# Side-chain replacements in a nanobody against a CoA-binding protein

The target was a CoA-binding protein from a Crocinitomicaceae bacterium, possibly a single domain of it: MNLAKKNTVLVLGASPNFNRYSYRAVTELNQQNYDVTAVGRRNGDINGIKIHQTIPTAQYDIITVYLNVQNQRLYEQKLIQLKPKRIILNPGAENPSFEKLAHKNGIEVIVACSLVMLSLRNFELKL

The starting binder was a nanobody of 118 residues: QVQLQESGGGLVQAGGSLRLSCAASGTISLIDSVGWYRQAPGKERELVAGILSSGGTHYADSVKSRFTISRDNAKNTVYLQMNSLKPEDTAVYYCAAKLIFREEPSYWGQGTQVTVSS

The two are predicted to dock like this:
């Protein structure tokens, strides 16, 4: 049985730690029927969603980032190459130079809390 | 301010069952998750099970299939059903509440002793 597919979302900086925002984000995205890919430093799973240590080859509509600027450096070129429709930089992930670079390449970047957007049901607004 | 009160601990023989309760009061609308932690003598406190305000659950590997966390919203109470208890489950069990926009528990109960005899 095939379910209708919602947008594909990459959570970059996912954690298997129950208390972390990124854990909650993966859980909430899955509960709202998004096609969720989790990528993080530590191996593990979040309620059956595997945490990959590298970004799987795929098309992502939205990438939500839970990495500080230093750890974002490893991914900035890849994020541009993936050309998602939107990148969300969560609190603590603000990166003005990357925001400029992504905008120059036609990628929308917003600084926002993904959990708030999910609770308000506006995660995909104007996508 | 959130207050948490645990109950339901006690002495039980191996293979037995207990149900722990964590009653929450105060400004509970800000709670994002409730977790059960345990601490045995000489050991670090560890997360045993958790439940998100959205209903998602989490279990430590050592208790999967034996323990079940649940919530009764009408009573503002989180339960930990502990089945097939083993002597190594002996510990003080704490409930803890994590607030929205925090990444560590902010409020803790005083704990309830669980002792599993062989």
């Amino acid at each position: 049985m095939n379910l209708a597919k919602k947008n594909t979302v990459l959570v970059l900086g996912a954690s298997p730690n129950f208390n972390r925002y990124s854990y909650r984000a993966v859980t909430e995205l899955n509960q709202q029927n998004y096609d969720v890919t989790a990528v993080g430093r530590r191996n593990g799973d979040i309620n059956g969603i595997k945490i990959h240590q590298t970004i799987p080859t795929a098309q992502y509509d939205i990438i939500t980032v839970y990495l500080n600027v230093q750890n974002q450096r490893l991914y900035e070129q890849k994020l541009i190459q993936l050309k998602p429709k939107r990148i969300i930089l969560n609190p603590g992930a603000e990166n003005p130079s990357f925001e400029k670079l992504a905008h120059k390449n036609g990628i929308e970047v917003i600084v926002a809390c993904s959990l708030v957007m999910l609770s308000l049901r506006n995660f995909e607004l104007k996508l | 301010q959130v207050q948490l009160q645990e109950s339901g601990g006690g002495l039980v023989q191996a293979g037995g069952s207990l149900r722990l309760s964590c009653a929450a009061s105060g400004t509970i609308s800000l709670i994002d998750s409730v977790g059960w932690y345990r601490q045995a003598p000489g050991k670090e406190r560890e997360l045993v099970a958790g439940i998100l305000s959205s209903g998602g659950t989490h279990y430590a590997d050592s208790v999967k299939s034996r323990f079940t966390i649940s919530r009764d919203n009408a009573k503002n109470t989180v339960y930990l059903q502990m089945n097939s208890l083993k002597p190594e489950d002996t510990a003080v069990y704490y409930c803890a509440a994590k607030l929205i926009f925090r990444e560590e528990p902010s409020y803790w109960g005083q704990g309830t002793q669980v002792t599993v005899s062989s």

Residues are numbered sequentially along each chain, not by an antibody scheme. All structures and binding effects described here came from computation rather than measurement.

The target's site combined the loop residues P16, F18, N19, R20 and N47 with the helical residues Y21, Y23, R24, T27 and Q31. At the start, the binder's S33, L47, L52 and H58 surrounded target F18, while its Y37 and K98 met target N19. All three binding loops took part: D32 in CDR1 formed a salt bridge with target R24, S53 and S54 in CDR2 hydrogen-bonded to target R24 and Q31, and residues 101 to 103 in CDR3 lay along target R20 and Y21.

Each mutant was made from, and compared with, the best design up to that point, called the current lead.

## V34→I + L52→M + R102→K

In the prediction, V34→I + L52→M + R102→K appeared to improve binding to the target. In CDR2, L52 had rested against target F18, R24 and T27, and the longer, more flexible methionine kept these contacts while also reaching Y23. Position 34 in CDR1 had no lasting contact before or after. In CDR3, R102 had made a backbone hydrogen bond to target Y21, whereas K102 only grazed N19 and Y21.

Methionine's wider reach was a plausible cause, but no replacement was tested alone. All three were carried forward.

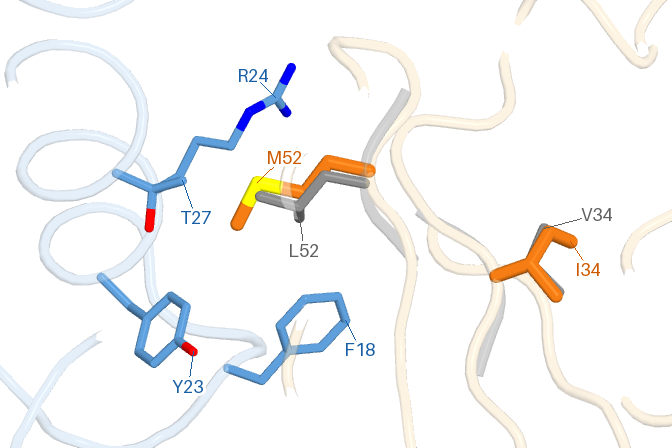
L52→M and V34→I near target F18, Y23, R24 and T27, with old side chains in gray, new ones in orange and target residues in blue. Here and below, any dashes link polar atoms that lie close in one sampled model; only those that persist from model to model count as bonds in the text.

## S53→N + G56→R + E103→R

The computed verdict on S53→N + G56→R + E103→R was strongly detrimental. In the current lead, S53 hydrogen-bonded to target R24, G56 lay lightly against T27 and Q31, and E103 formed a salt bridge with R20. The mutant could not be placed reliably on the target, so its contacts were unknown. Arginine at 103 would have set one positive charge against another, which may have contributed. The mutant was discarded.

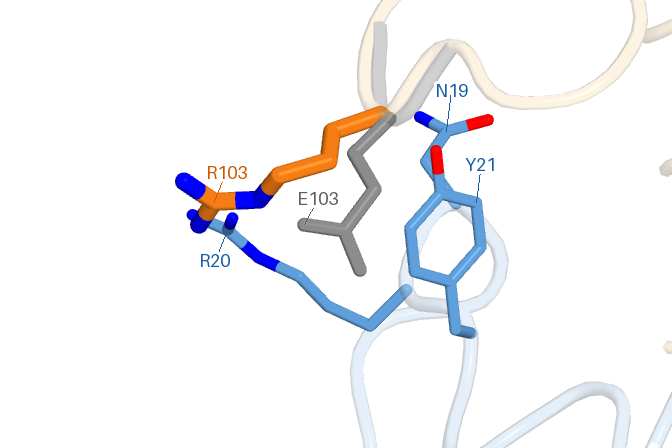
E103→R beside target N19, R20 and Y21, with the mutant overlaid on the current lead's pose.

## S54→Q + P105→H

The S54→Q + P105→H mutant was one to drop, predicted to bind far worse. In the current lead, S54 in CDR2 hydrogen-bonded to target E28, and P105 in CDR3 brushed N19. No dependable binding geometry emerged for the mutant. Glutamine may have been too long for serine's hydrogen bond, or losing the rigid proline may have loosened CDR3.

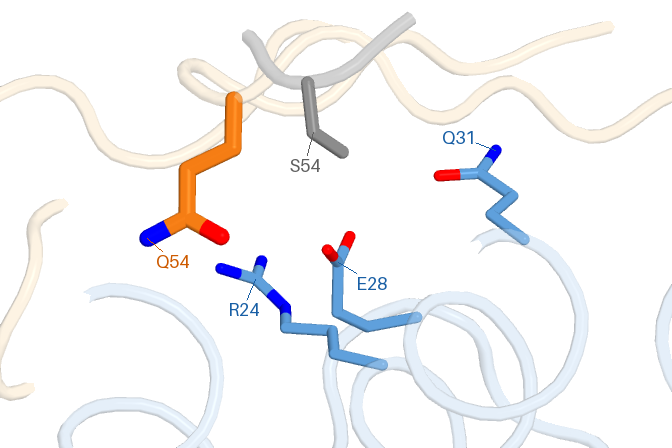
S54→Q with target R24, E28 and Q31.

## E103→Q

Judged against the current lead, the E103→Q mutant's predicted hold on the target was looser. Like glutamate, glutamine at this CDR3 position lay against target R20 and Y21 and hydrogen-bonded to the Y21 backbone, but the salt bridge with R20 was gone. Because the two side chains have nearly the same shape, this single replacement pointed to the negative charge itself as useful. E103 stayed.

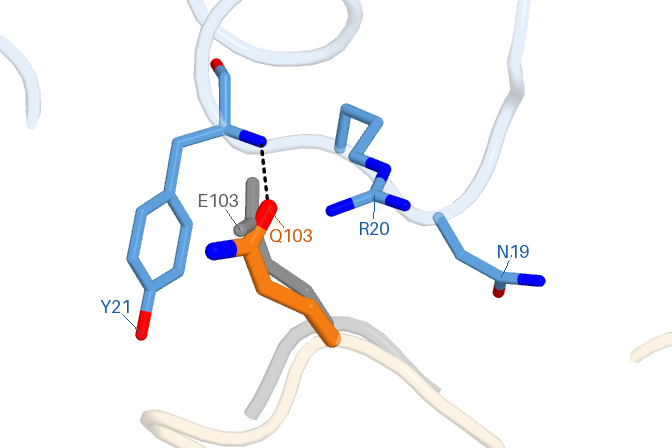
E103→Q with target N19, R20 and Y21.

## M52→L + T57→V + E103→A

Mutant M52→L + T57→V + E103→A behaved in the model as a severely compromised binder. In CDR2, M52 had touched target F18, Y23, R24 and T27, and T57 had made a backbone hydrogen bond to N47. The mutant gave no trustworthy complex to inspect. Alanine at 103 could supply neither glutamate's charge nor its side-chain hydrogen bond, a likely cost, although the other replacements may have added to it. None was kept.

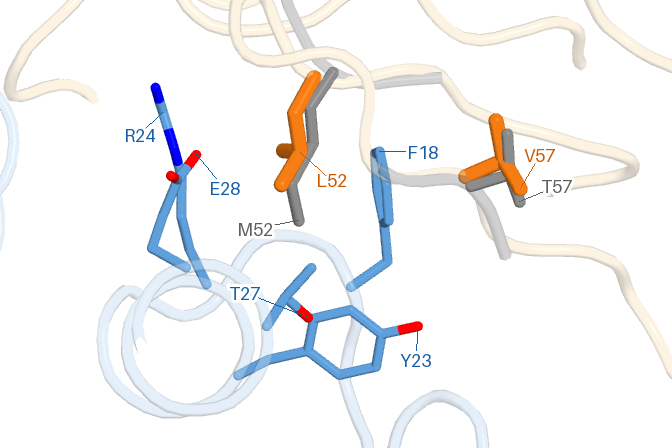
M52→L and T57→V near target F18, Y23, R24, T27 and E28.

## G50→K + G55→Y + G56→S

G50→K + G55→Y + G56→S appeared to impair predicted binding greatly. These CDR2 glycines had only skimmed the target, G50 at F18, G55 at Q31 and G56 at T27 and Q31, and the mutant's placement was uncertain. Glycine fits tight spaces and permits unusual backbone angles, so added side chains may have crowded the interface or distorted the loop. The current lead stood.

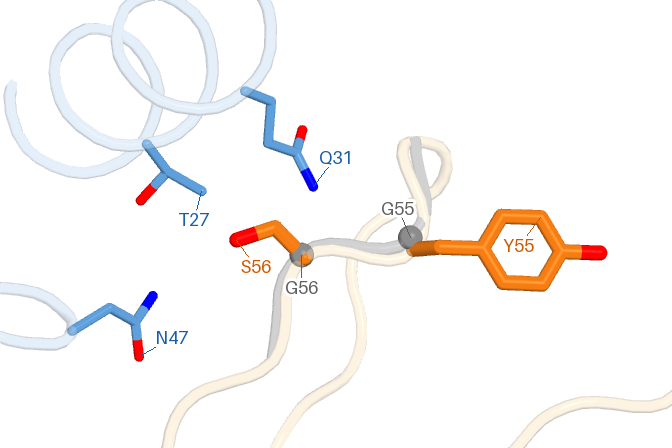
G55→Y and G56→S near target T27, Q31 and N47, with the mutant overlaid on the current lead's pose.

## K98→T

For K98→T, the computed verdict was beneficial. Lysine at this CDR3 position had simply leaned on target N19, whereas threonine kept that contact and added a hydrogen bond. Elsewhere, the binder's D32 settled against target R24, and I100 and K102 gained backbone hydrogen bonds to the same arginine.

A short hydroxyl side chain probably suited the asparagine's amide, and removing a long, positive one may have let R24 approach CDR3. This mutant became the current lead.

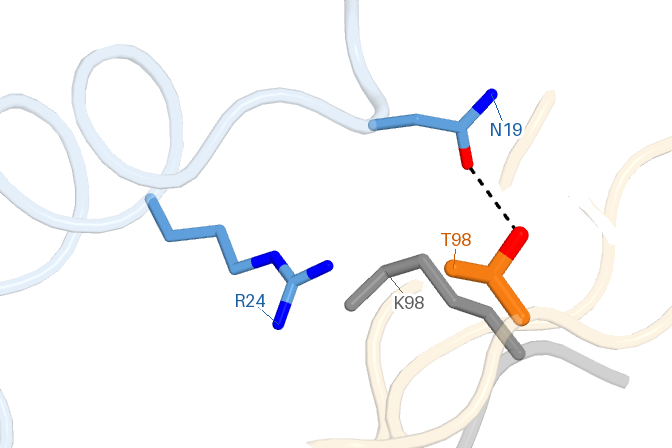
K98→T with target N19 and R24.

## G56→D + L99→F

The G56→D + L99→F mutant was dropped, as it was expected to bind far worse. G56 had made only glancing contact with target F18, T27 and Q31, as had L99 in CDR3 with R24. The mutant found no convincing position on the target. Aspartate might have been repelled by nearby target E28, but such faint contacts did not explain so large a loss.

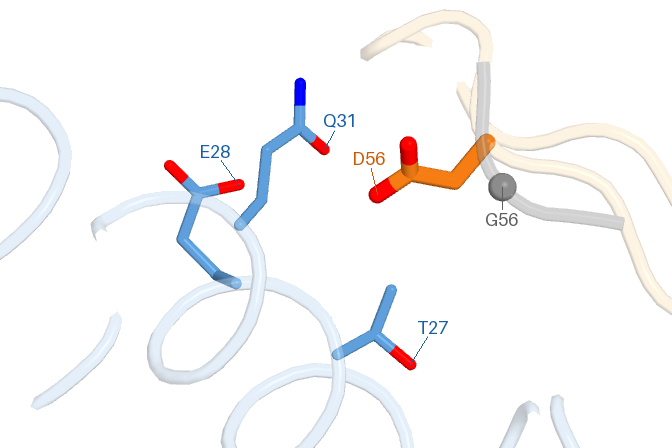
G56→D near target T27, E28 and Q31.

## T57→Q + T98→N

Compared with the current lead, T57→Q + T98→N had a looser modelled grip on the target. Position 57 kept its backbone hydrogen bond to target N47. N98 still hydrogen-bonded to target N19 but no longer nestled against it as threonine had. That lost fit may have mattered, though an effect of Q57 could not be excluded. Both threonines were retained.

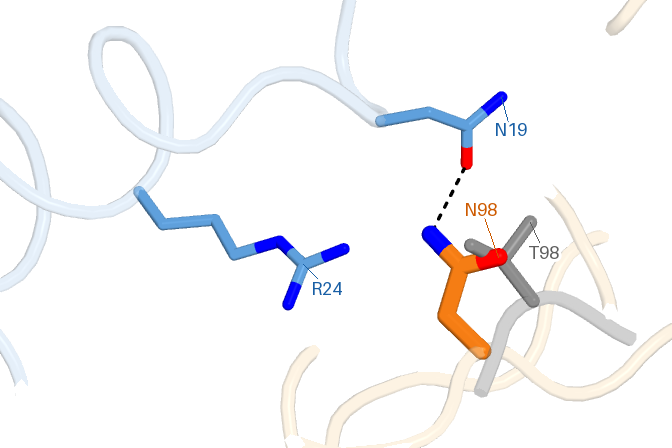
T98→N with target N19 and R24.

## D32→Y + G56→F

Mutant D32→Y + G56→F behaved as an improved binder in the prediction. In CDR1, tyrosine gave up aspartate's salt bridge with target R24 but still lay against that residue, and it added both packing with F18 and a hydrogen bond to the F18 backbone. In CDR2, phenylalanine covered target T27, Q31 and N47, where glycine had offered little contact.

The surroundings shifted too. The binder's S33 gained a hydrogen bond to target N19 as Y37 lost its own, M52 left target T27, and T57 lost its backbone bond to N47. The surface buried by the two rings presumably outweighed these losses, and both replacements entered the current lead.

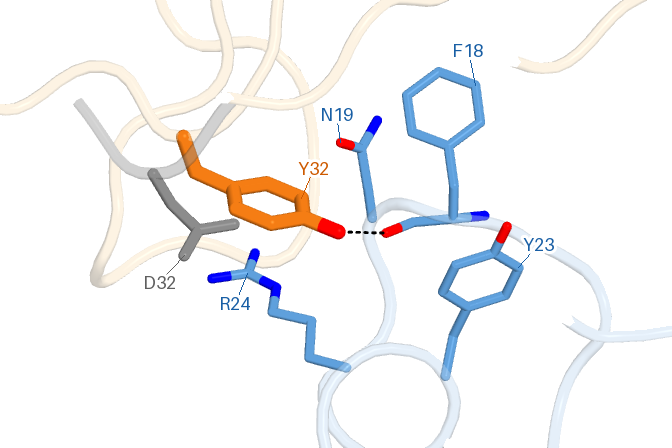
D32→Y with target F18, N19, Y23 and R24.

## H58→I + T98→N + I100→Y

H58→I + T98→N + I100→Y appeared to weaken computed binding sharply. Yet I58 in CDR2 still touched target F18, N98 kept both packing and a hydrogen bond with N19, and Y100 preserved the backbone bond to R24. The only contact lost was between the binder's F56 and target Q31, which left the size of the decline largely unexplained. The mutant was set aside.

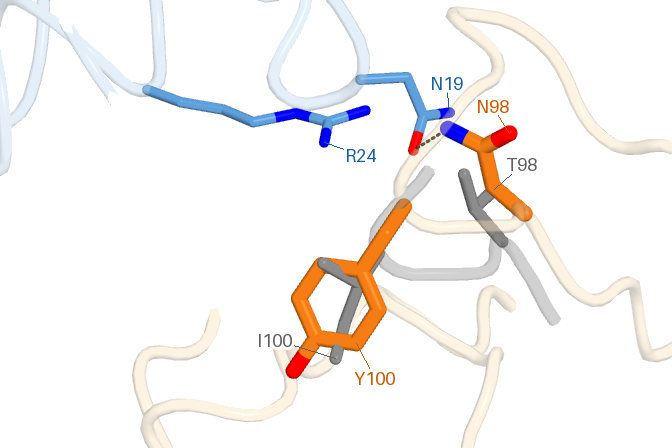
T98→N and I100→Y with target N19 and R24.

## L99→V

The predicted verdict on L99→V was inconsequential. Leucine and valine alike only brushed target R24, so shortening this hydrophobic CDR3 side chain probably changed little that the target encountered. The current lead kept L99.

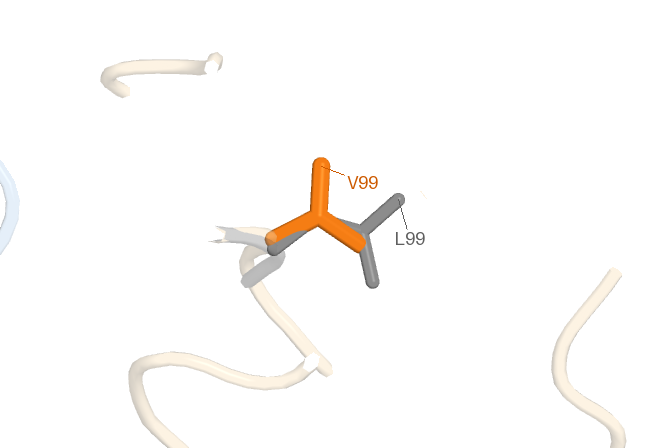
L99→V, with no target residue close enough to be drawn.

## M52→F + F56→G + T98→K

The M52→F + F56→G + T98→K mutant was one to discard, with far weaker predicted binding. It removed the ring that had covered target T27, Q31 and N47, took away the threonine bonded to N19, and put a stiffer, bulkier residue where M52 had met F18. No reliable complex resulted. Reversing two replacements adopted earlier was a likely cause, but their shares could not be separated from that of F52.

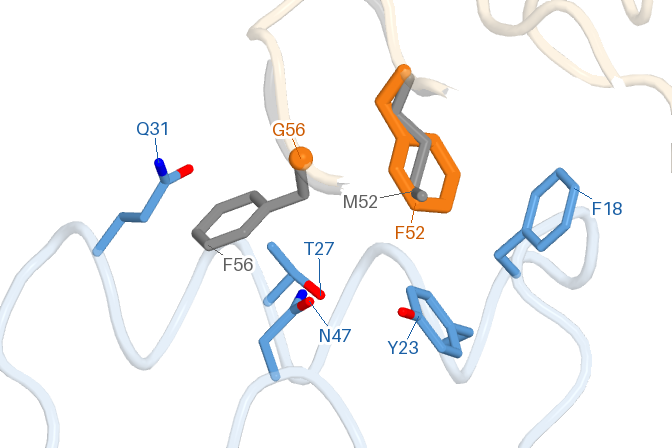
M52→F and F56→G near target F18, Y23, T27, Q31 and N47, with the mutant overlaid on the current lead's pose.

## Y32→D + I100→A

Set against the current lead, the computed hold of Y32→D + I100→A was much looser. Y32 had engaged target F18 and R24, and I100 had made a backbone hydrogen bond to R24, but the mutant's binding mode was unresolved. Aspartate had been compatible with earlier leads, so the loss may have reflected the changed surroundings or the smaller residue at 100 as well as the missing ring. Neither replacement was adopted.

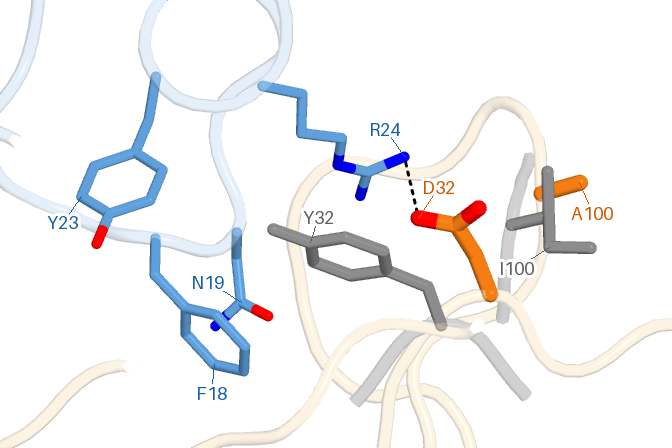
Y32→D and I100→A with target F18, N19, Y23 and R24.

## Y32→L

Mutant Y32→L behaved as a badly compromised binder in the model. Leucine still rested on target R24 but lost both the packing with F18 and the hydrogen bond to its backbone. The binder's F56 also parted from target N47, and hydrogen bonds regained by Y37 and H58, to target N19 and Y23 respectively, did not compensate. This single replacement suggested that hydrophobicity was not enough at 32, where tyrosine offered a flat ring and a hydroxyl together. Y32 stayed.

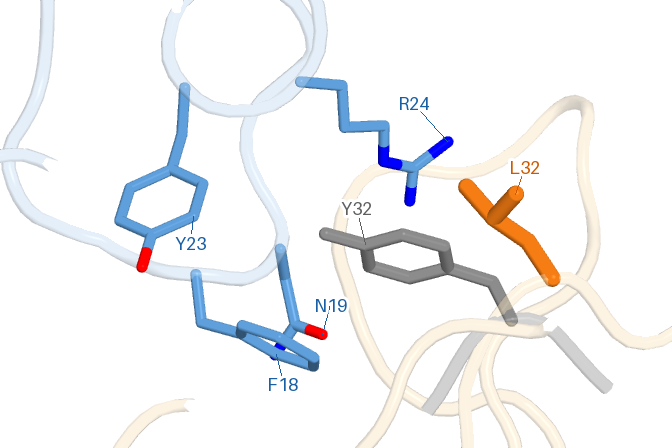
Y32→L with target F18, N19, Y23 and R24.

## S33→D + F56→P

S33→D + F56→P appeared to impair modelled binding. In CDR1, D33 remained against target F18 but traded serine's hydrogen bond to N19 for a salt bridge with R24. P56 touched target T27 and Q31 without reaching N47.

The binder's Y37, M52 and S54 gained contacts with target N19, T27 and E28, respectively. However, Y32 lost its bond to the F18 backbone and its packing with R24, and T98 lost its packing with N19. The new interactions seemingly came at the expense of more valuable ones, and the current lead was unchanged.

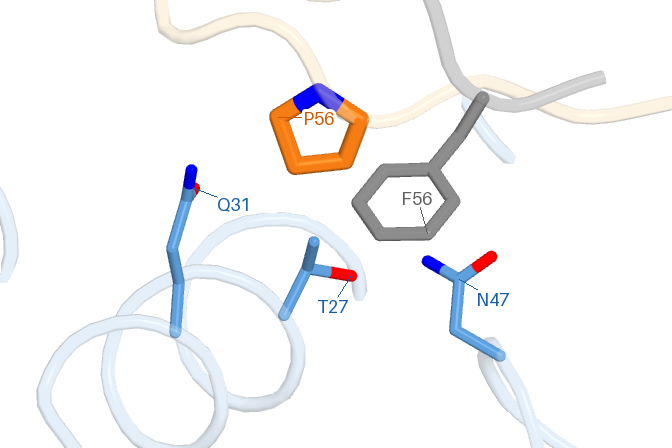
F56→P with target T27, Q31 and N47.

## I100→V

For I100→V, the computed verdict was neutral. Both residues hydrogen-bonded to target R24 through the backbone, which probably explained why one methyl group's worth of bulk made little difference. I100 was retained.

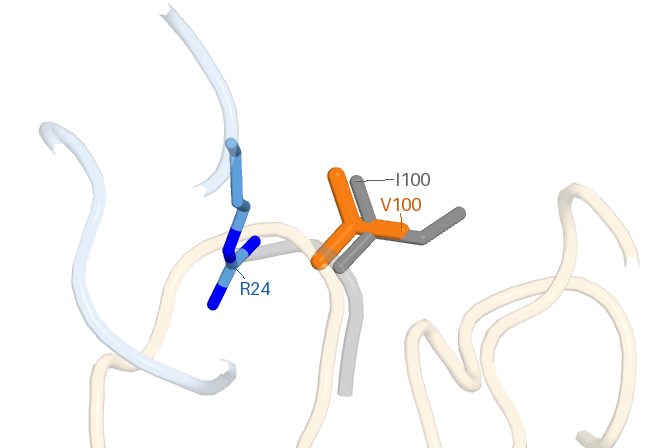
I100→V beside target R24.

## H58→E + T98→D + E103→M

The H58→E + T98→D + E103→M mutant was rejected, being predicted to bind far worse. H58 had flanked target F18, T98 had bonded to N19, and E103 had paired with R20. The mutant could not be positioned with any certainty. Methionine could not form the salt bridge, and burying new charges beside target F18 and N19 may have been costly too.

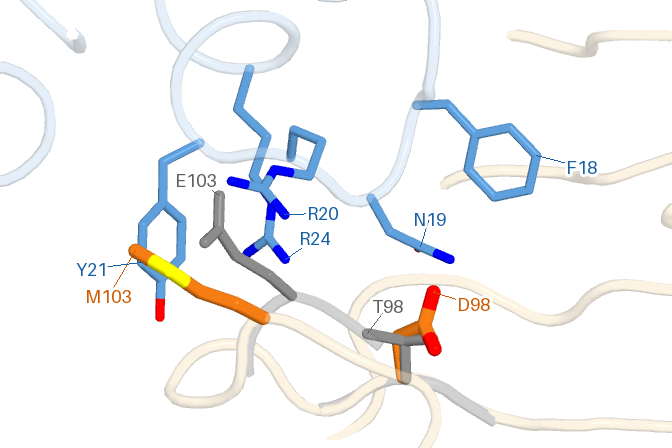
E103→M and T98→D near target F18, N19, R20, Y21 and R24, with the mutant overlaid on the current lead's pose.

## The final design

The best design overall was the lead established by D32→Y + G56→F. Relative to the start it carried D32→Y + V34→I + L52→M + G56→F + K98→T + R102→K, and it was predicted to bind far better, with a confidently modelled interface.

Its sequence was: QVQLQESGGGLVQAGGSLRLSCAASGTISLIYSIGWYRQAPGKERELVAGIMSSGFTHYADSVKSRFTISRDNAKNTVYLQMNSLKPEDTAVYYCAATLIFKEEPSYWGQGTQVTVSS

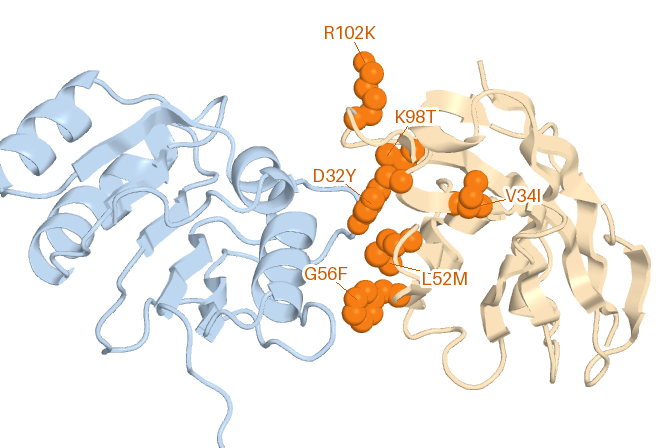
The final complex, with the target in pale blue, the binder in pale orange and side chains that differ from the start as orange spheres.

## What this target wants from a binder

The predictions favored enclosing target F18 with the binder's Y32, S33, L47, M52 and H58. Tyrosine at 32 had the clearest support, spanning target F18 and R24 while hydrogen-bonding to the F18 backbone. Phenylalanine at 56 extended the interface over target T27, Q31 and N47, although neither it nor M52 was tested alone.

In CDR3, the predictions favored a small, polar threonine at 98 against target N19 and a negatively charged glutamate at 103 against R20. Binder residues 100 to 102 held target Y21 and R24 through backbone hydrogen bonds, and valine was tolerated at 99 or 100 without benefit.

The choices to avoid, on the evidence of single replacements, were leucine at 32, lysine at 98 and loss of the charge at 103. Asparagine at 98 and bulky residues at 50 and 55 were also suspect, but appeared only in combinations. A salt bridge to target R24 seemed dispensable, whereas the one to R20 was predicted to be worth keeping.